An arginine on a strand of the target, an SgcJ/EcaC family oxidoreductase from Gammaproteobacteria, stood out at the binding site, offering a positive charge beside a run of nonpolar side chains. A 73-residue minibinder lay across this surface, mainly through its second helix. All structures and outcomes described here were computed, not measured.

Target sequence: MEEMHPVEAVIAAADDAINREDIDAVMECYAEHAVLVVRPGMHAVGKGQIRQALMAIAEHFAHTLMVEQLTMEVLDSGNTALVVALTRISAKGMEPVDRKAIYVFERGSNGRWLCTIDNSYGHELLEGVHA

Starting binder: MSREERVRRMLREAREIDDELDLAQLVAYFIFFVRSARDASPEERRFFEEALEEFERIREEFLERKERERRRR

Predicted starting complex, target first:
């Protein structure tokens, strides 16, 4: 039986917070200077920008957005953890979309793991349409 | 790149998107981008409002296309 890595619990808490529309709880999962890939080449930097981006997405879907991690692999190098995940996103009136996401977490001096990079586009980040 | 050039690029990308979540993320980024431009001139604000109307039209066309695709099945 494999033990769950602490970042898996952080991700589960973030998913739960998204699914119950608790933006404050979602934001507790991010480091102060975290980067969210909204789209390739379109990044939100820092918790203020990330909050605004997430709220706009939630409003677009009339607060019916749901997220689920189908599978995850965690690579831990001590104070940094790389997560590769298959994440299912659904909403009312939308067919579910599966994203191959990459998350980076860093452990602070207090032992708490926070997300520093939230890249739901994975390697598709390289496929910018304006390059 | 100017804010106007960035928004025009976003609009071009929006017209090519076939994934509803992807379109939502682009629109969310646009709204964030506009809100972050606190020093925008009145001319830029008018352009942003025009761009928002165009995003709404793109979204409406997208939803109509998806409705037709759903019926085809």

## Mutant 1

The substitution p.Arg9Glu reversed a charge in binder helix 1, where the arginine grazed target His130. Affinity was estimated to be close to that of the starting design, which was retained. Glu9 made no lasting target contact, suggesting a peripheral position.

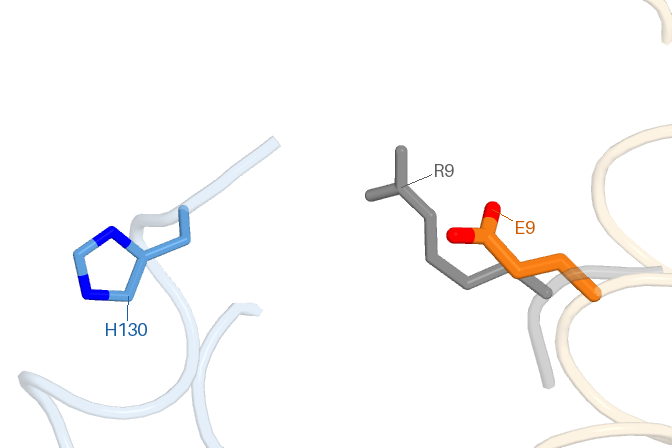
Binder p.Arg9Glu beside target His130, with the old side chain gray, the new one orange and the target blue. Here and below, any dashes link polar atoms that lie close in one sampled model; the text goes by what most predictions agree on, which may be fewer bonds.

## Mutant 2

In helix 2, p.Phe32Met replaced a ring resting against target Gln49 and Gln52. The change seemed to help predicted binding greatly and was carried forward. Met32 kept both contacts and also reached target Ala44, probably because a flexible chain fitted this surface better than a rigid ring.

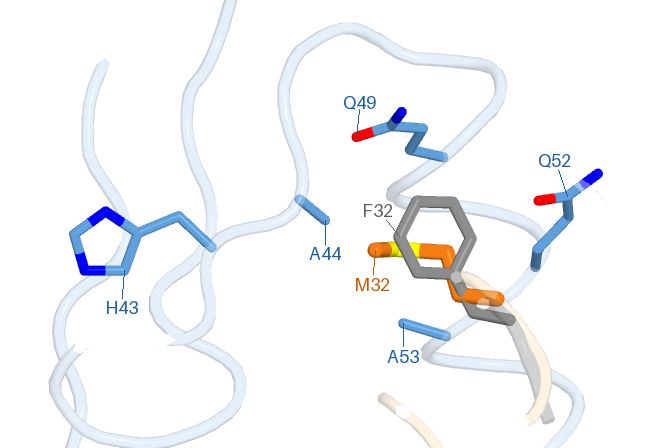
Binder p.Phe32Met among target Ala44, Gln49 and Gln52.

## Mutant 3

With p.Ala24Ser, a hydroxyl was added to a helix 2 residue lying against target His60 and Phe61. Modelling suggested less potent binding than in the best design so far. Ser24 touched the same rings, so the likely cost was partly burying a polar group.

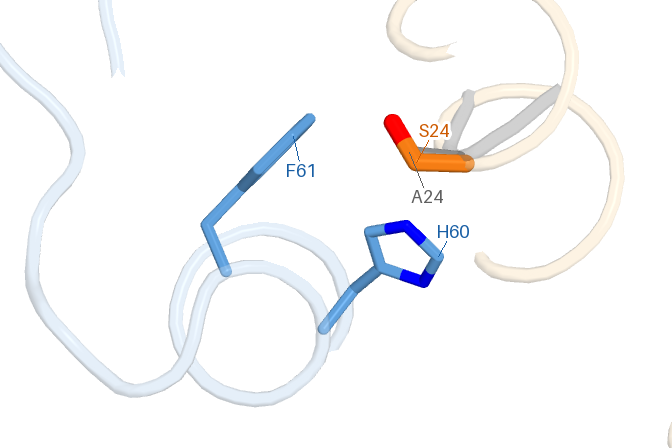
Binder p.Ala24Ser against target His60 and Phe61.

## Mutant 4

In helix 1, p.Met10Lys replaced a methionine that only brushed target Met42. The variant behaved computationally as a severely compromised binder. Lys10 actually made fuller contact with Met42, so the contacts did not explain the loss. The charge may have disturbed the binder's own packing.

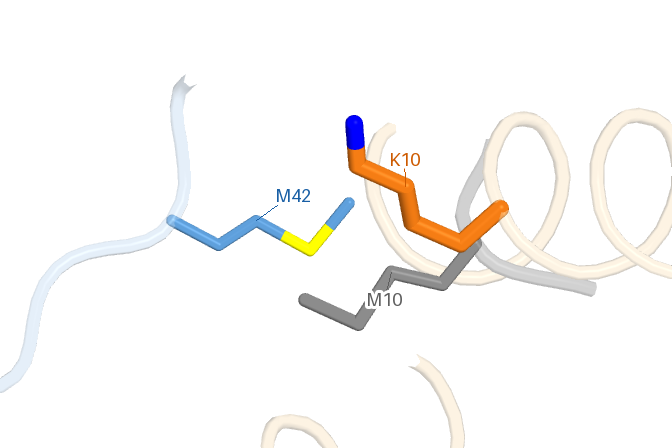
Binder p.Met10Lys near target Met42.

## Mutant 5

In the loop before helix 2, p.Asp19Tyr removed an aspartate that formed a salt bridge with target Arg99. Estimated affinity was far below that of the best design so far. The complex could not be modelled reliably, leaving lost charge pairing and added bulk as tentative explanations.

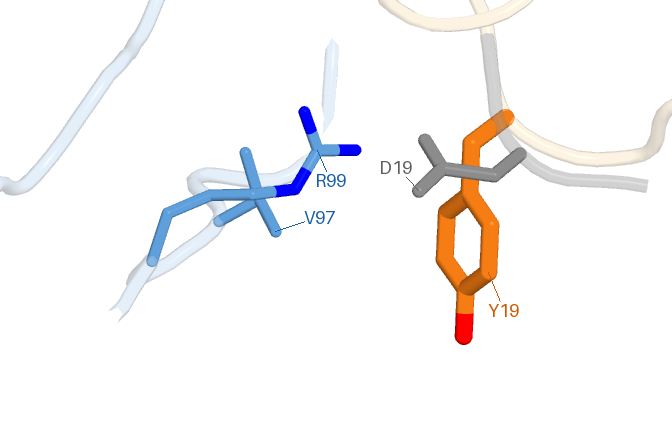
Binder p.Asp19Tyr with target Val97 and Arg99.

## Mutant 6

The pair p.Leu23Phe+p.Gln25Ala altered helix 2. Leu23 had no persistent target contact, whereas Gln25 lay against target Val38 and Tyr121 and hydrogen-bonded to Arg99, Tyr121 and the Val38 backbone. The pair seemed to help predicted binding, and both substitutions were kept.

Phe23 met target His60, Ala25 met target Arg39, and binder Arg70 gained a hydrogen bond to the backbone of target Gly93, although some other contacts disappeared. New packing may have outweighed the lost hydrogen bonds, but neither substitution was tested alone.

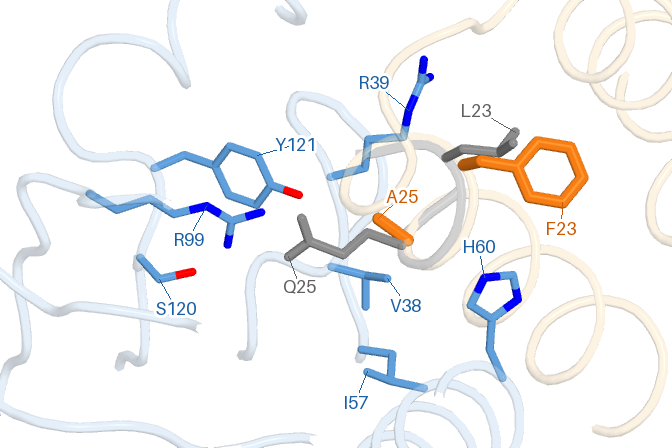
Binder p.Leu23Phe+p.Gln25Ala with target Val38, Arg39, His60, Arg99 and Tyr121.

## Mutant 7

The substitution p.Leu26Val shortened a helix 2 side chain touching target Arg39 and Met42. It was predicted to render the binder far less potent at binding. Val26 kept both partners, so the contacts offered no clear cause. Valine's shorter reach and weaker preference for helices were plausible reasons.

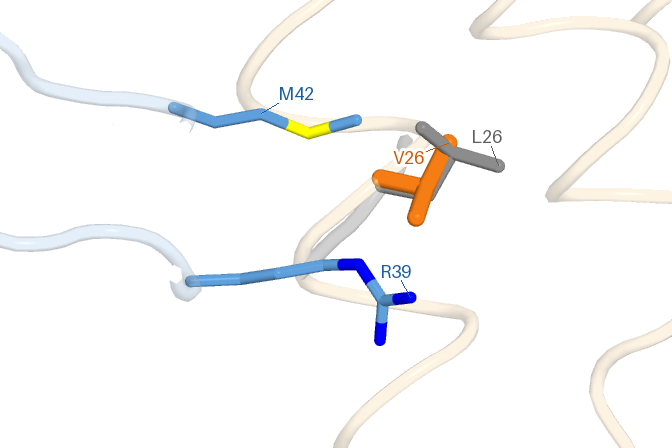
Binder p.Leu26Val against target Arg39 and Met42.

## Mutant 8

In p.Arg9Glu+p.Arg59Lys, two binder arginines were replaced: Arg9 skimmed target Ala131, and Arg59 in helix 3 skimmed target His60. The variant behaved as a compromised binder in the predictions. Glu9 had no stable contact, and Lys59 stayed at the fringe of His60. Since p.Arg9Glu had been neutral earlier, the lysine was the likelier cause.

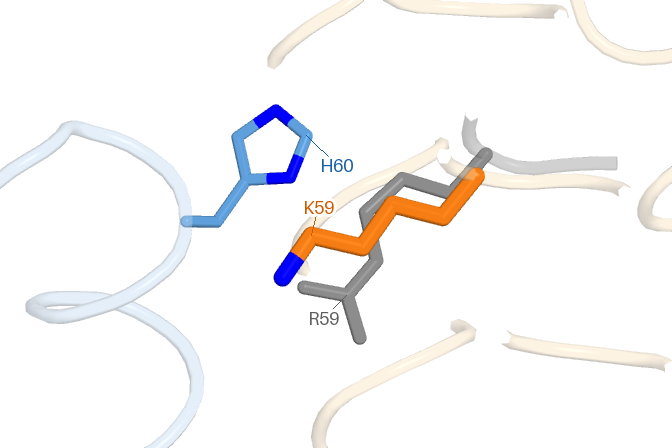
Binder p.Arg59Lys near target His60.

## Mutant 9

Late in helix 2, p.Ser36Thr added a methyl group to a serine hydrogen-bonded to target Gln52. Affinity was estimated to be higher than that of the best design so far, and the substitution was adopted. Thr36 hydrogen-bonded to target Gln49 and nestled against both glutamines, apparently adding packing while preserving a useful hydroxyl.

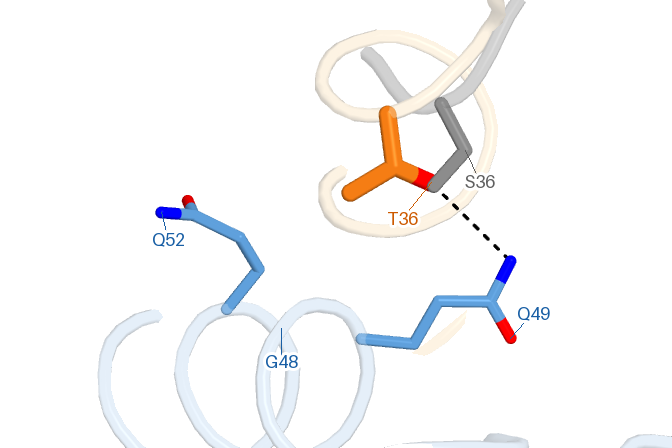
Binder p.Ser36Thr beside target Gly48, Gln49 and Gln52.

## Mutant 10

With p.Ala24Glu, an acid replaced the alanine tucked against target Ile57, His60 and Phe61. The change seemed to hurt predicted binding badly. Glu24 kept those neighbours, but binder Glu20, Val27 and Ala28 each lost packing. As with serine, this largely nonpolar spot appeared to disfavor polarity, here compounded by size and charge.

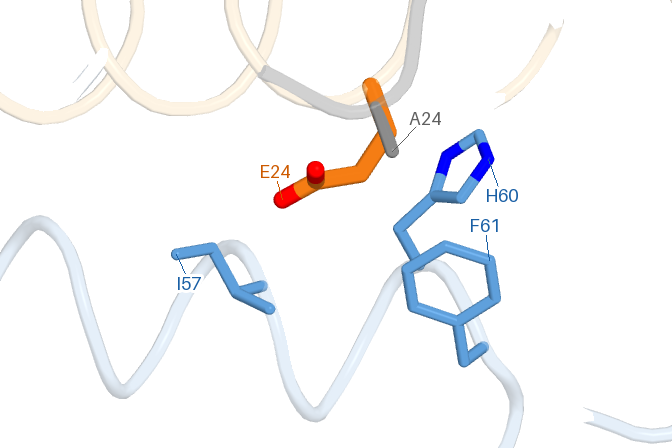
Binder p.Ala24Glu against target Ile57, His60 and Phe61.

## Mutant 11

In helix 2, p.Asp22Phe+p.Ile31Met replaced an aspartate salt-bridged to target Arg39 and an isoleucine touching target Ala56. The pair was expected to make binding less potent. Met31 still touched Ala56, while Phe22 found no steady partner, pointing to the missing salt bridge as a possible cause.

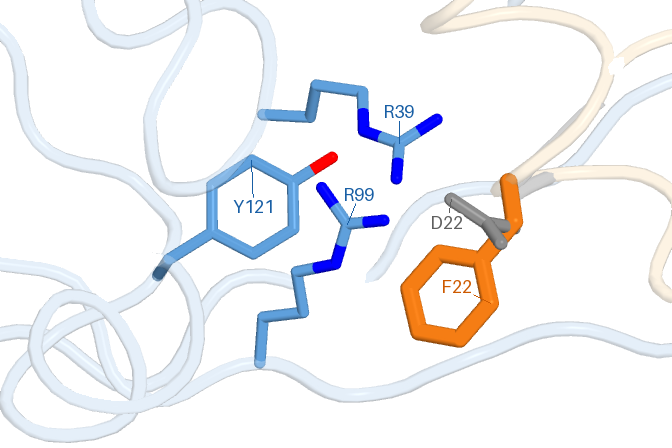
Binder p.Asp22Phe with target Arg39, Arg99 and Tyr121.

## Mutant 12

Here p.Arg59Lys was made alone. In the best design so far, Arg59 lay against target His60 and hydrogen-bonded to its side chain and backbone. The modelled variant behaved as a weaker binder. Lys59 hardly reached His60, presumably because a single amine could not reproduce the bonding of arginine's broad guanidinium group.

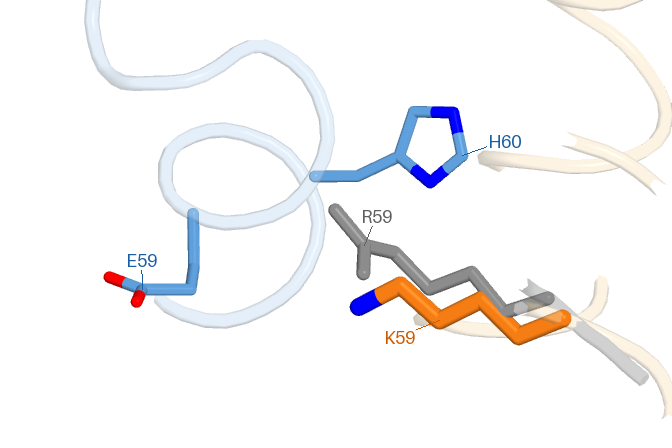
Binder p.Arg59Lys beside target Glu59 and His60.

## Mutant 13

The substitution p.Tyr29Leu removed a helix 2 ring spanning target Val38, Met42 and His43. Estimated affinity fell far below that of the best design so far. Leu29 kept Val38 and Met42 but lost His43, and binder Ala24 and Leu26 also lost packing. These target strands probably needed the broader aromatic surface.

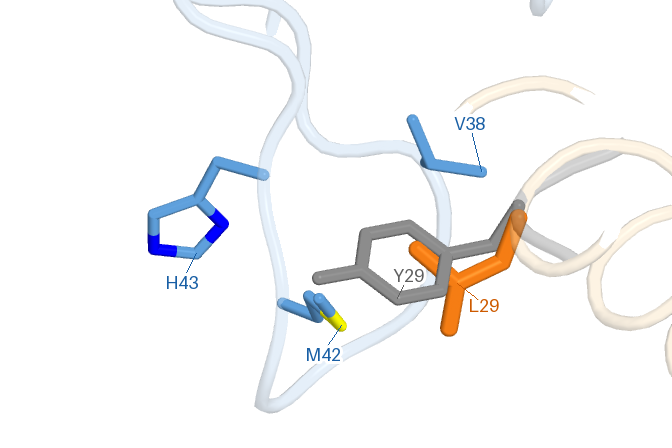
Binder p.Tyr29Leu against target Val38, Met42 and His43.

## Mutant 14

With p.Ala25Lys, a long, charged chain replaced the alanine touching target Arg39. The change seemed to hurt predicted binding. Lys25 hydrogen-bonded to the target's Val38 backbone and touched Val38, Arg39 and Ile57, but binder Leu21 and Ala24 lost contacts. Crowding, or repulsion from nearby target arginines, may have outweighed the gains.

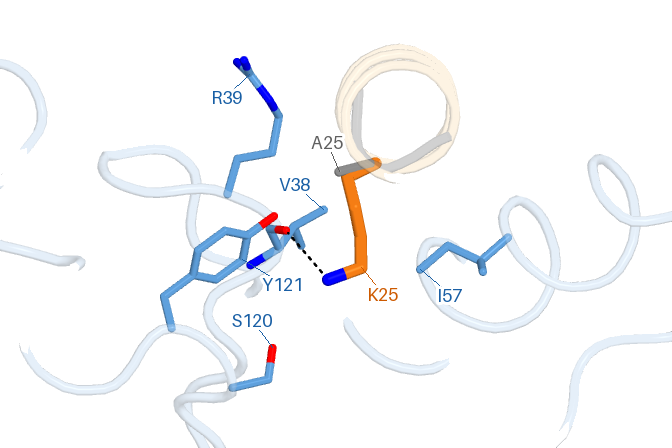
Binder p.Ala25Lys among target Val38, Arg39 and Ile57.

## Mutant 15

In helix 1, p.Arg9Val replaced an arginine that by now had no consistent target contact. The binder was predicted to remain about equally potent, and the substitution was not kept. Val9 likewise found no partner, consistent with a position outside the interface.

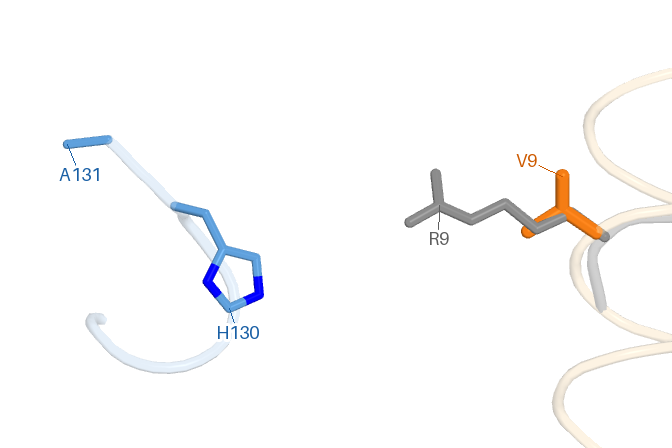
Binder p.Arg9Val with target His130 and Ala131.

## Mutant 16

The substitution p.Asp22His removed the helix 2 carboxylate paired with target Arg39. The variant behaved computationally as a poorer binder. His22 only grazed Arg39, and, as with phenylalanine, the missing negative charge was the likely reason.

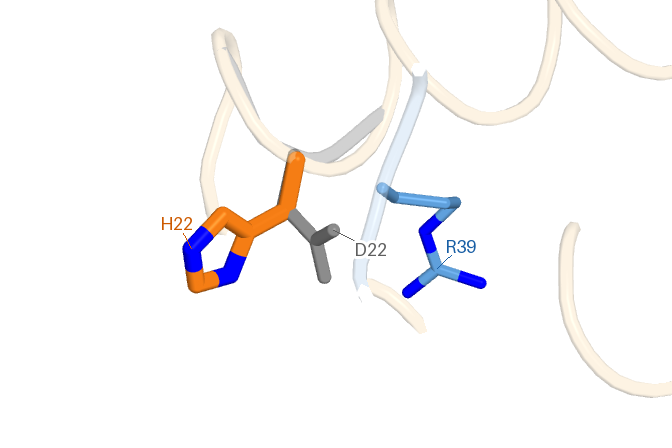
Binder p.Asp22His near target Arg39.

## Mutant 17

On its own, p.Ile31Met exchanged the helix 2 isoleucine resting on target Ala56. Estimated affinity was close to that of the best design so far, so isoleucine stayed. Met31 made the same contact, which suggested that p.Asp22Phe had caused the decline in mutant 11.

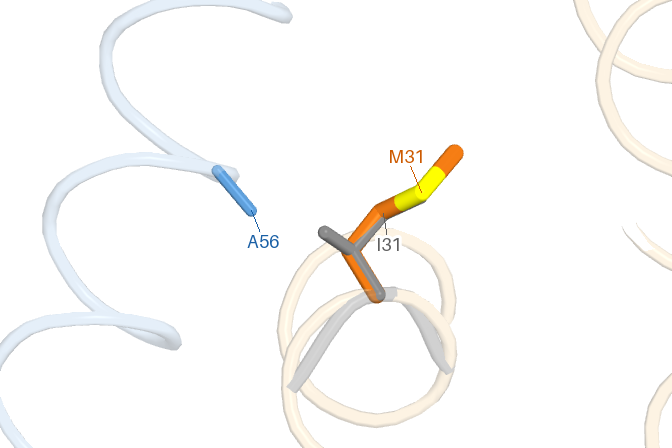
Binder p.Ile31Met against target Ala56.

## Mutant 18

At the start of helix 2, p.Glu20Asn shortened and neutralized a side chain lying against target Phe61 and Met94. The change seemed to hurt predicted binding greatly. Asn20 kept only Met94, while binder Leu21, Ala24 and Val27 lost packing. Glutamate's length or charge may have helped seat this end of the helix.

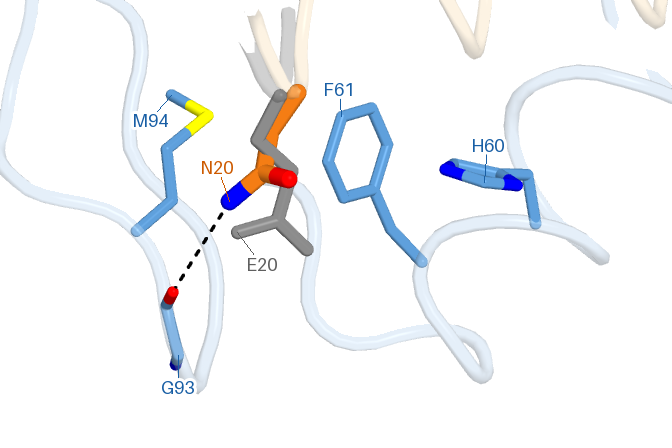
Binder p.Glu20Asn with target His60, Phe61 and Met94.

## The resulting design

Mutant 9 was the best overall, carrying p.Leu23Phe+p.Gln25Ala+p.Phe32Met+p.Ser36Thr. It was predicted to bind far better than the start, with a confidently modelled interface.

Final binder: MSREERVRRMLREAREIDDELDFAALVAYFIMFVRTARDASPEERRFFEEALEEFERIREEFLERKERERRRR

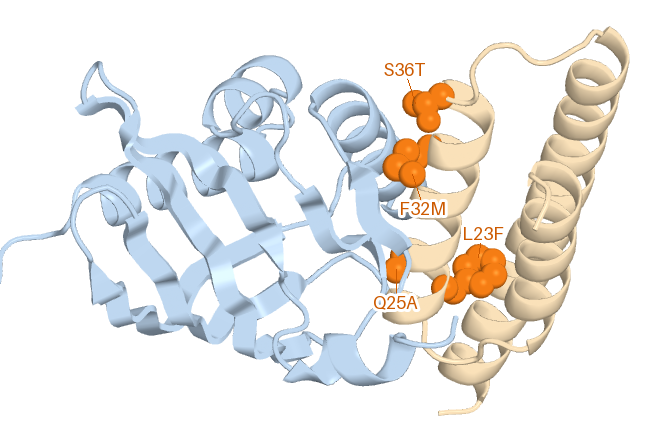
The whole final complex, with the target pale blue, the binder pale orange and side chains that differ from the start as orange spheres.

The predictions favored a closely fitted helix 2. On the binder, Leu21 sat among target Phe61, Ile89, Met94 and Val97, while leucine at 26 and an aromatic ring at 29 covered target Met42. Flexible methionine at 32 and threonine at 36 suited target Gln49 and Gln52. Alanine was preferred at 24, and phenylalanine at 23 with alanine at 25 was favored as a pair.

The preferred charged residues were binder Asp22 for target Arg39, Arg59 for target His60, Glu20 beside target Phe61 and, more tentatively, Asp19 near target Arg99. Binder positions 9 and 31 tolerated the substitutions tried. The predictions argued against polar side chains at 24, lysine at 10, 25 or 59, smaller residues at 20, 26 or 29, and removing the acids at 19 or 22.